Substitutions in an antibody Fv modelled against a Pseudomonas syringae monooxygenase

The starting design was an antibody Fv that sat across a helical surface and neighboring strands of its target, the antibiotic biosynthesis monooxygenase of Pseudomonas syringae. All structures and effects described here were computed, and none rests on a binding measurement.

Target sequence: MSTQAKPIVLIAVLNAKTGKEAALKEALLALVEPTRAEPGNIEYVLFEKRDEAGTFYMRECFENQAALDAHVATAHYQQFAAVGGELFAQAPQLIFLDPVSD

Starting design: VH: QVQLVQSGSELKKPGASVRISCKASGYNFTAFITNWVRQAPGQGLEWMGWIKAGADKTTYAQAFTGRFVFSLDTSVNTAYLQINSLEAGDTAVYYCARVYGLLFNIFRYWGQGTLVTVSS VL: QSALTQPPSASGSPGQSVTISCTGTSSDVGGNSSVSWYQQHPGSAPKLIIYENSMRPSGVPDRFSGSKSGNTASLTVSGLQAEDEADYYCSSSDEDLTYVFGGGTKLTVL

This is the structural model for those sequences.
């Protein structure tokens, strides 16, 4: 059986404050291309919940823990984190996942 | 490299005040919550609360809602813990800790600790 | 407020495995919040070794593993080494970002 380093798979759930829905969307969209350019990023896809403007899901996959650490250290991530308090209704929820299908 | 460097140990008398500093480097100081944790001699870790720059928001654990004051100076990337009206029971090591990214409940980075000793 | 319950001590010989328990309630360990584990050597600051129940930060050896079942989280240290002798604390939080540590477990390597 393979013993390769497991990818880090997660879904981030982000909820905008009332009146900040468009601003949060723009801030999240600004993360997408720079994150996809990170050497250790495998997947980074933004969704907005149907019929619930201001609720977002980011599907993320990184090669390993070191790649996730590098992502958190990037200027684009930290720039987003700095403005997040003005935009989030509540702390983001990060849901770490194990792939169970082949 | 993320670093949190705390001020040196303090020896104080009951009734005095002390201010502990926690200077941050290697990250955007306004992006992340800073937590404070107390450890009395021979005892376990005790969460005191947190503060976030730019959000004007603090949270104190119930036991720390009186004499303990968190503050920040973003011009020097420094968090502060002030303890007023010191008591002998305040003798402890005080740590600052930074969260791991937007995982606000996970203390990835810690200061080295500041010993405050309160004796007559 | 309430501390999470850990055994006050644990021990094992070099090369063995030791498991440290952390018991909470359905509103913390048993709920949606994650469990973290911290290692503390004497005179040093705590070090994060497990987050999100089972994830390891960079630089933590894979002989440290974590799991959660019901209201109990577990830290397992396999292949015990002398340097693993330390105090170990679990932690959890609620949805309001109020945070609690367990009482700590002193791990002795015999």
């Amino acid at each position: 059986m393979s013993t390769q380093a497991k990818p880090i798979v997660l879904i981030a759930v982000l909820n905008a404050k009332t009146g900040k829905e468009a601003a949060l969307k723009e801030a999240l969209l600004a993360l997408v291309e720079p994150t996809r350019a990170e050497p250790g990023n495998i997947e980074y896809v933004l969704f907005e919940k149907r019929d619930e403007a201001g609720t977002f899901y980011m599907r993320e996959c990184f090669e390993n823990q070191a790649a996730l650490d590098a992502h958190v250290a990037t200027a684009h991530y930290q720039q987003f984190a700095a403005v997040g308090g003005e935009l989030f209704a509540q702390a983001p929820q990060l849901i770490f996942l194990d792939p169970v299908s082949d | 490299q993320v670093q949190l460097v705390q001020s040196g140990s303090e020896l104080k008398k009951p009734g005095a005040s002390v201010r502990i500093s926690c200077k941050a480097s290697g990250y955007n100081f306004t992006a992340f919550i800073t937590n404070w944790v107390r450890q009395a001699p021979g005892q376990g870790l005790e969460w005191m609360g947190w503060i976030k720059a730019g959000a004007d928001k603090t949270t104190y654990a119930q036991a720390f809602t009186g004499r303990f004051v968190f503050s920040l100076d973003t011009s020097v990337n420094t968090a502060y813990l002030q303890i007023n009206s010191l008591e002998a029971g305040d003798t402890a090591v005080y740590y600052c800790a930074r969260v791991y990214g937007l995982l606000f409940n996970i203390f990835r980075y810690w200061g080295q600790g500041t010993l405050v000793t309160v004796s007559s | 407020q309430s501390a999470l319950t850990q055994p006050p001590s644990a021990s094992g010989s070099p090369g063995q495995s030791v498991t440290i328990s952390c018991t909470g309630t359905s509103s913390d360990v048993g709920g949606n919040s994650s469990v973290s584990w911290y290692q503390q050597h004497p005179g040093s600051a705590p070090k994060l070794i497990i987050y999100e129940n089972s994830m390891r930060p960079s630089g933590v050896p894979d002989r440290f593993s974590g799991s959660k079942s019901g209201n109990t989280a577990s830290l397992t240290v396999s292949g015990l080494q002398a340097e693993d002798e330390a105090d170990y604390y679990c932690s959890s939080s609620d949805e309001d970002l109020t945070y609690v540590f367990g009482g700590g477990t002193k791990l002795t390597v015999l």

Numbering is sequential along each chain. Antibody residues are always marked heavy or light, and unmarked residues belong to the target.

CDR-H3 occupied the center of the site. Heavy Y100 hydrogen-bonded to Q65 and D69, while heavy L102 lay against Y77, F80, A81, F88 and P92, followed by heavy L103 on the strand residues L94 and F96. CDR-H1 covered the helix around Q78. Light Y51 and light S58 hydrogen-bonded to Q65 and D69, respectively, and light E52 and light M55 rested on F96, the methionine also reaching I8.

The first variant combined heavy L102I and heavy L103F, replacing both leucines on the hydrophobic surface running from Y77 to F96. Predicted affinity increased, and this became the parent sequence. Heavy I102 kept a backbone hydrogen bond to Y77 but lost F80, and heavy F103 touched only L94. These reduced contacts did not explain the gain, although a broad aromatic ring may have suited the strand surface.

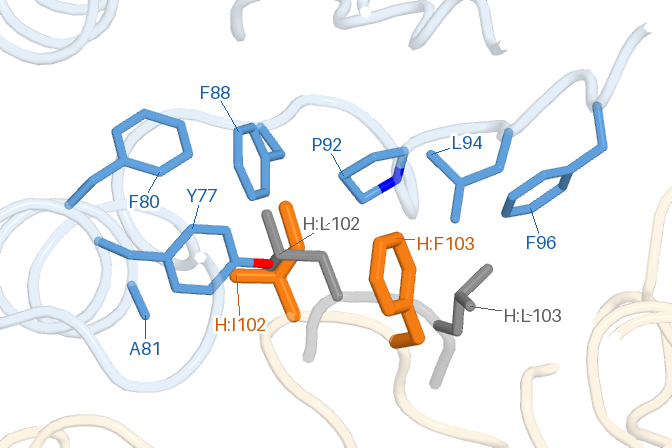
Heavy L102I and heavy L103F near Y77, F80, L94 and F96, with old side chains gray, new ones orange and target residues blue. Dashes in these pictures mark polar contacts in a single prediction; the text follows the consensus of the predictions, so the two can differ.

Heavy Y27L was next paired with light Y51N. The heavy tyrosine had only grazed Q78, whereas the light one, a framework residue, bonded to Q65 and touched F96. The pair was computed to be unfavorable. The Fv shifted, heavy L27 met A73, light N51 merely brushed L94, and CDR-L2 lost its packing against I8 and F96. Asparagine was probably too short to replace the tyrosine's combination of ring and hydroxyl.

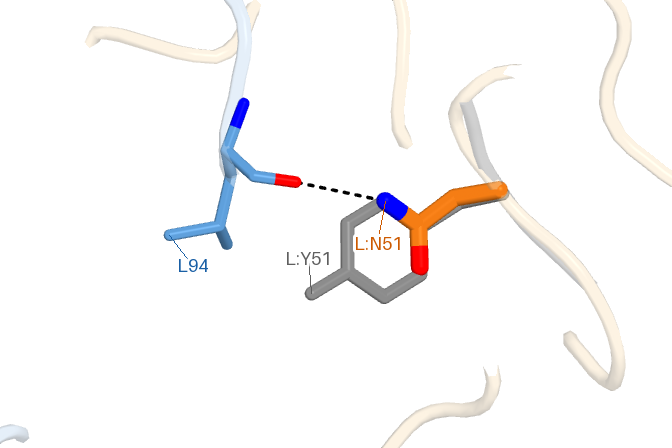
Light Y51N near L94, with the old binder laid onto the new pose.

Heavy T30A and light E95L altered peripheral positions: the threonine skimmed A82, and the glutamate had no stable partner. Predicted affinity decreased. Light L95 gained contact with Q90 and A91, including a backbone-to-backbone hydrogen bond to A91, but light S58 lost the bond it made to the A66 backbone in the parent sequence. Added contacts thus did not guarantee improvement, and the cause of the decline was unclear.

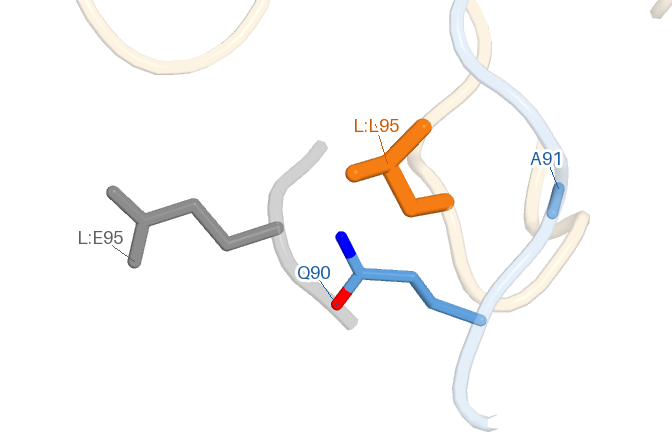
Light E95L beside Q90 and A91, with the old binder superposed on the new pose.

Light R56A and light S58R both lay in CDR-L2, where the arginine had marginal contact with Q65 and the serine bonded to D69 and the A66 backbone. Predicted affinity decreased sharply. The Fv could not be placed reliably, so no new contacts could be assigned. Although arginine can pair with aspartate, it may have been too bulky for the serine's place; removing light R56 could also have contributed.

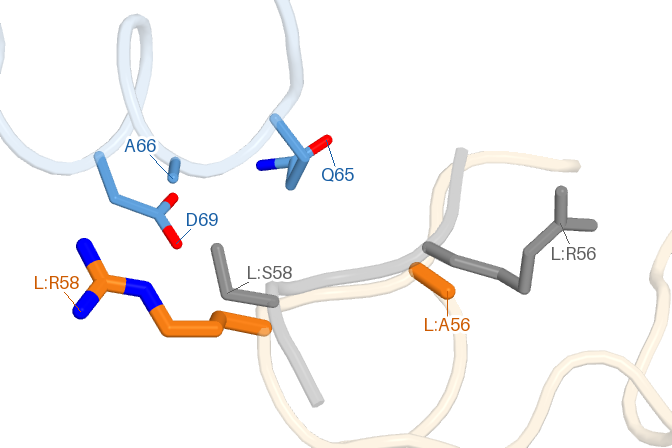
Light S58R and light R56A with Q65, A66 and D69.

Heavy F32N and heavy F104M replaced two rings, the first lying on Q78 and A81 and the second on A91. This variant was computed to be unfavorable. Neither new residue held a steady contact, heavy N28 let go of Q78, and heavy Y100 lost its bond to Q65. The rings may have supported neighboring interactions as well as their own.

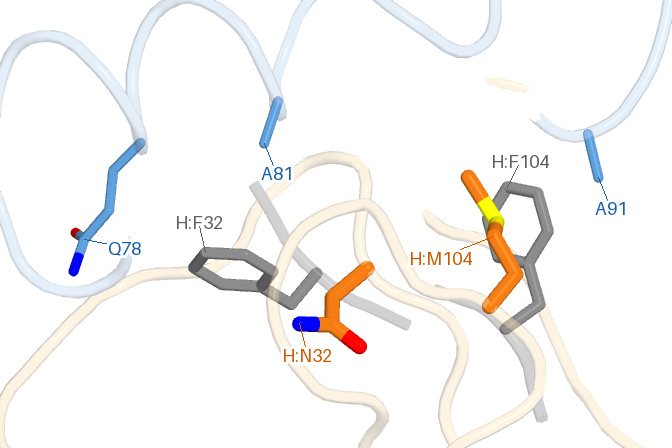
Heavy F32N and heavy F104M with Q78, A81 and A91.

On the strand side, heavy F103H and light E52G changed residues that touched L94 and F96, respectively. A large decrease in predicted affinity followed. In a shifted pose, the histidine reached Y77, P92 and L94, but the glycine scarcely met F96, and light S58 lost its bonds to A66 and D69. A polar ring in hydrophobic surroundings and a more flexible CDR-L2 were both plausible costs.

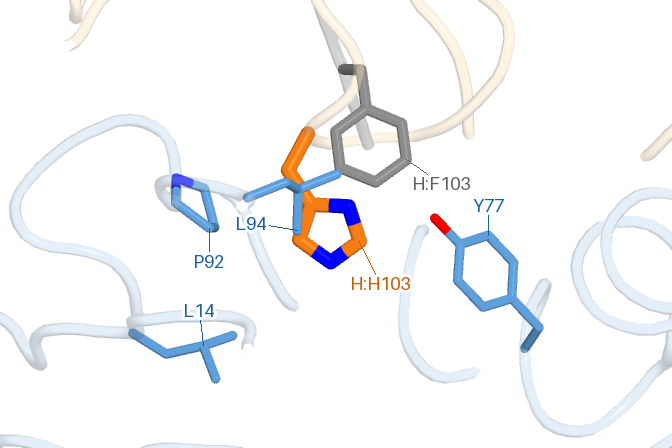
Heavy F103H among L14, Y77, P92 and L94.

Heavy A31W was combined with heavy F103M. The alanine had nestled against Q78, A81 and A82, and the phenylalanine against L94. Predicted affinity decreased. Methionine retained L94, while tryptophan exchanged A81 for Q79, and the bonds from heavy Y100 to Q65 and light S58 to A66 disappeared. The large indole may have kept the Fv from seating closely on the helix.

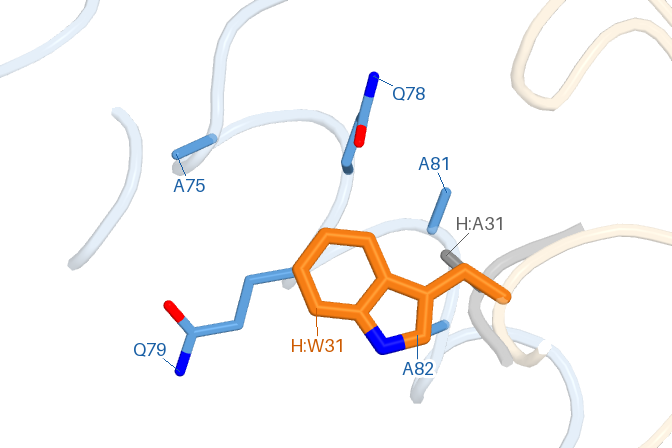
Heavy A31W against A75, Q78, Q79, A81 and A82.

Heavy F32L and heavy F103I put aliphatic side chains in place of the ring on Q78 and A81 and the ring on L94. The combination was computed to be strongly unfavorable. Heavy L32 kept only A81 and heavy I103 stayed on L94, while heavy A31 lost A81 and heavy Y100 lost its bond to Q65. Hydrophobicity alone seemed insufficient at one or both positions, where size and flatness may also have mattered.

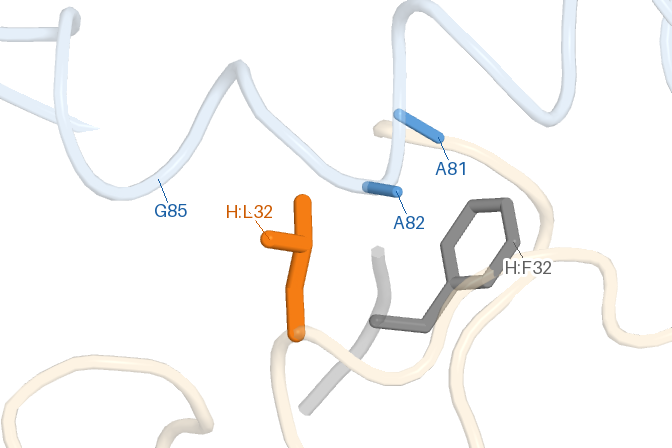
Heavy F32L near A81, A82 and G85, with the old binder overlaid on the new pose.

Heavy K57E changed a CDR-H2 residue without steady target contact, and heavy I102L restored the original residue where isoleucine had touched Y77, A81, F88 and P92. Predicted affinity increased, and both substitutions joined heavy F103 in the parent sequence. Heavy L102 regained F80 while giving up P92, and heavy F103 now reached F96. Leucine, which branches farther from the backbone, may have fitted better, although a longer-range effect of the charge reversal could not be excluded.

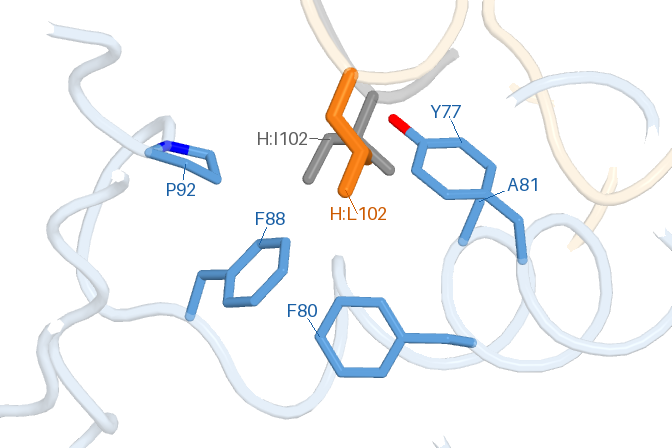
Heavy I102L among Y77, F80, A81, F88 and P92.

In this background, heavy A31F and light Y51G replaced the alanine on Q78, A81 and A82 and the tyrosine bonded to Q65. Predicted affinity decreased markedly. Heavy F31 touched only A82, light G51 made no lasting contact, and heavy N28 came away from Q78. Crowding at the helix and loss of the tyrosine's hydrogen bond could each have been responsible.

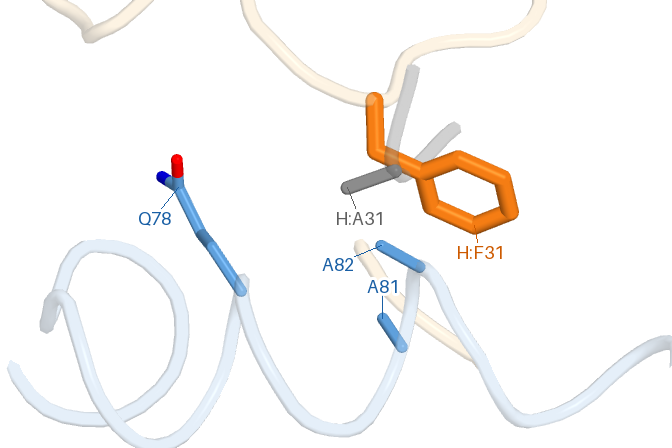
Heavy A31F beside Q78, A81 and A82.

Heavy F32L was then paired with heavy D56G. The phenylalanine now lay against Y77, Q78 and A81, while the aspartate had no regular partner. The result was computed to be unfavorable. Neither replacement engaged the target, and although heavy Y27 picked up Q78, the bonds from heavy N28 to Q78 and heavy Y100 to Q65 were lost. This again suggested that the ring braced its neighbors.

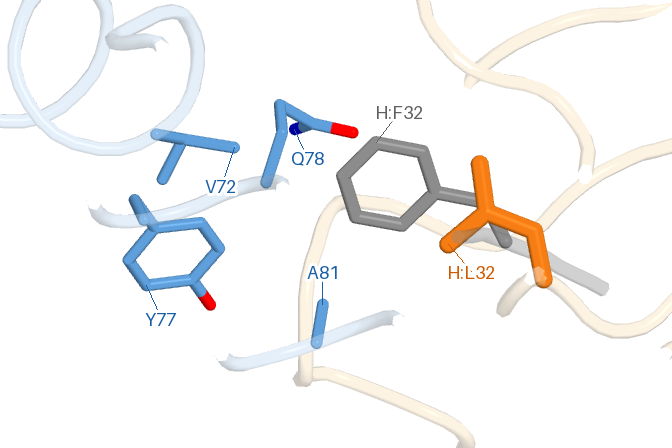
Heavy F32L with V72, Y77, Q78 and A81.

Heavy F32D and heavy G101D introduced carboxylates in place of that same ring and of a glycine lightly touching V72 and Y77. Predicted affinity decreased greatly. The pose moved, with heavy D101 against V72, heavy D32 disengaged and heavy Y100 no longer bonded to Q65. This largely nonpolar patch probably offered little compensation for stripping water from charged groups.

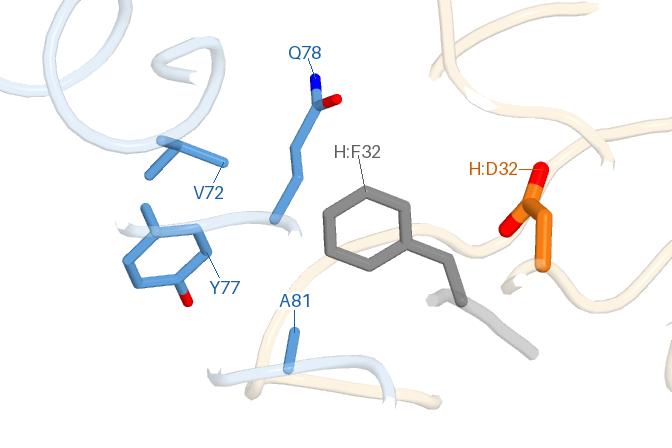
Heavy F32D with V72, Y77, Q78 and A81.

Heavy A31D and light R56I changed the alanine facing Q78, A81 and A82 and the arginine at the edge of Q65. Together they were computed to be highly unfavorable. The isoleucine remained marginal, but the aspartate kept only A82, heavy N28 lost Q78, and heavy F32 lost A81. The losses clustered in CDR-H1, suggesting that a charge fitted poorly so close to the helix.

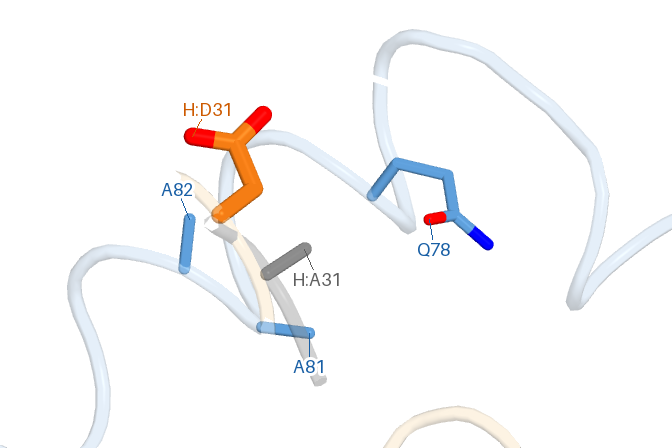
Heavy A31D beside Q78, A81 and A82.

Heavy Y100L was made with light L97M. The tyrosine had bonded to Q65 and D69 and leaned on V72, whereas the leucine just reached A91. There was a large decrease in predicted affinity. Heavy L100 retained only V72, and light M97 had no stable contact. Loss of the tyrosine hydroxyl was the likeliest reason, since a leucine side chain cannot form hydrogen bonds.

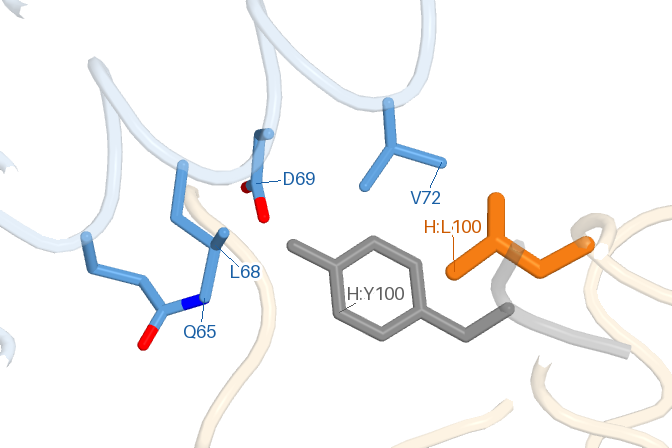
Heavy Y100L near Q65, L68, D69 and V72.

Light E52L and light R56E replaced the glutamate resting on F96 and the arginine grazing Q65. Predicted affinity decreased steeply. No dependable pose emerged, leaving no contacts to explain the result. Every variant lacking light R56 had fared much worse, hinting at a role in loop shape or charge balance, but each also carried another substitution.

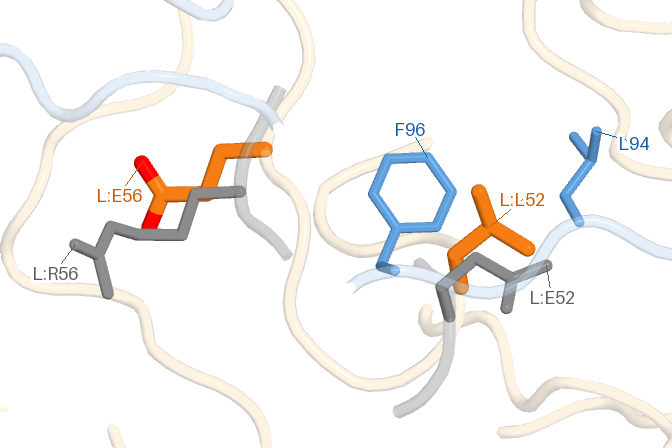
Light E52L and light R56E with L94 and F96.

Heavy N28Y and heavy F104Y changed the asparagine on Q78 and the phenylalanine on A91 and P92. The pair was computed to be favorable and was retained. Heavy Y28 preserved the backbone hydrogen bond to Q78 and spread across A75, Q78 and Q79, while heavy Y104 kept A91 and P92. Wider coverage of the helix was a plausible source of the gain, though neither substitution was tested alone.

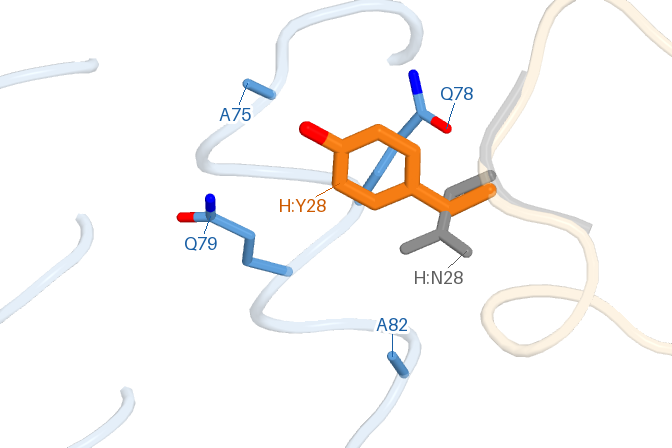
Heavy N28Y along A75, Q78, Q79 and A82.

This last variant was the best overall, differing from the start by heavy N28Y, heavy K57E, heavy L103F and heavy F104Y. It was computed to be far more favorable than the starting design, and its interface was modelled with confidence.

Final design: VH: QVQLVQSGSELKKPGASVRISCKASGYYFTAFITNWVRQAPGQGLEWMGWIKAGADETTYAQAFTGRFVFSLDTSVNTAYLQINSLEAGDTAVYYCARVYGLFYNIFRYWGQGTLVTVSS VL: QSALTQPPSASGSPGQSVTISCTGTSSDVGGNSSVSWYQQHPGSAPKLIIYENSMRPSGVPDRFSGSKSGNTASLTVSGLQAEDEADYYCSSSDEDLTYVFGGGTKLTVL

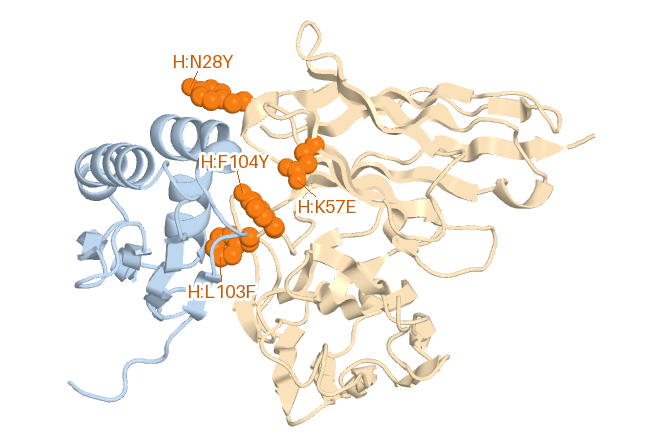
The final complex, with the target pale blue, the binder pale orange and side chains that differ from the start as orange spheres.

Against this target, the predictions favored a hydrophobic CDR-H3 center: leucine at heavy 102 against Y77, F80 and F88, phenylalanine at heavy 103 on L94 and F96, and an aromatic ring at heavy 104 on A91 and P92. Along the Q78 helix, they favored a small alanine at heavy 31, flanked by tyrosine at heavy 28 and phenylalanine at heavy 32. The polar pair Q65 and D69 was best served by the hydroxyl-bearing heavy Y100, light Y51 and light S58, with the rest of CDR-L2 left intact.

The predictions disfavored variants that put bulk or charge at heavy 31, removed the ring at heavy 32, placed polar groups in the hydrophobic center, or gave up the hydrogen bonds to Q65 and D69. Because substitutions were made in pairs, these preferences for individual positions remain inferences.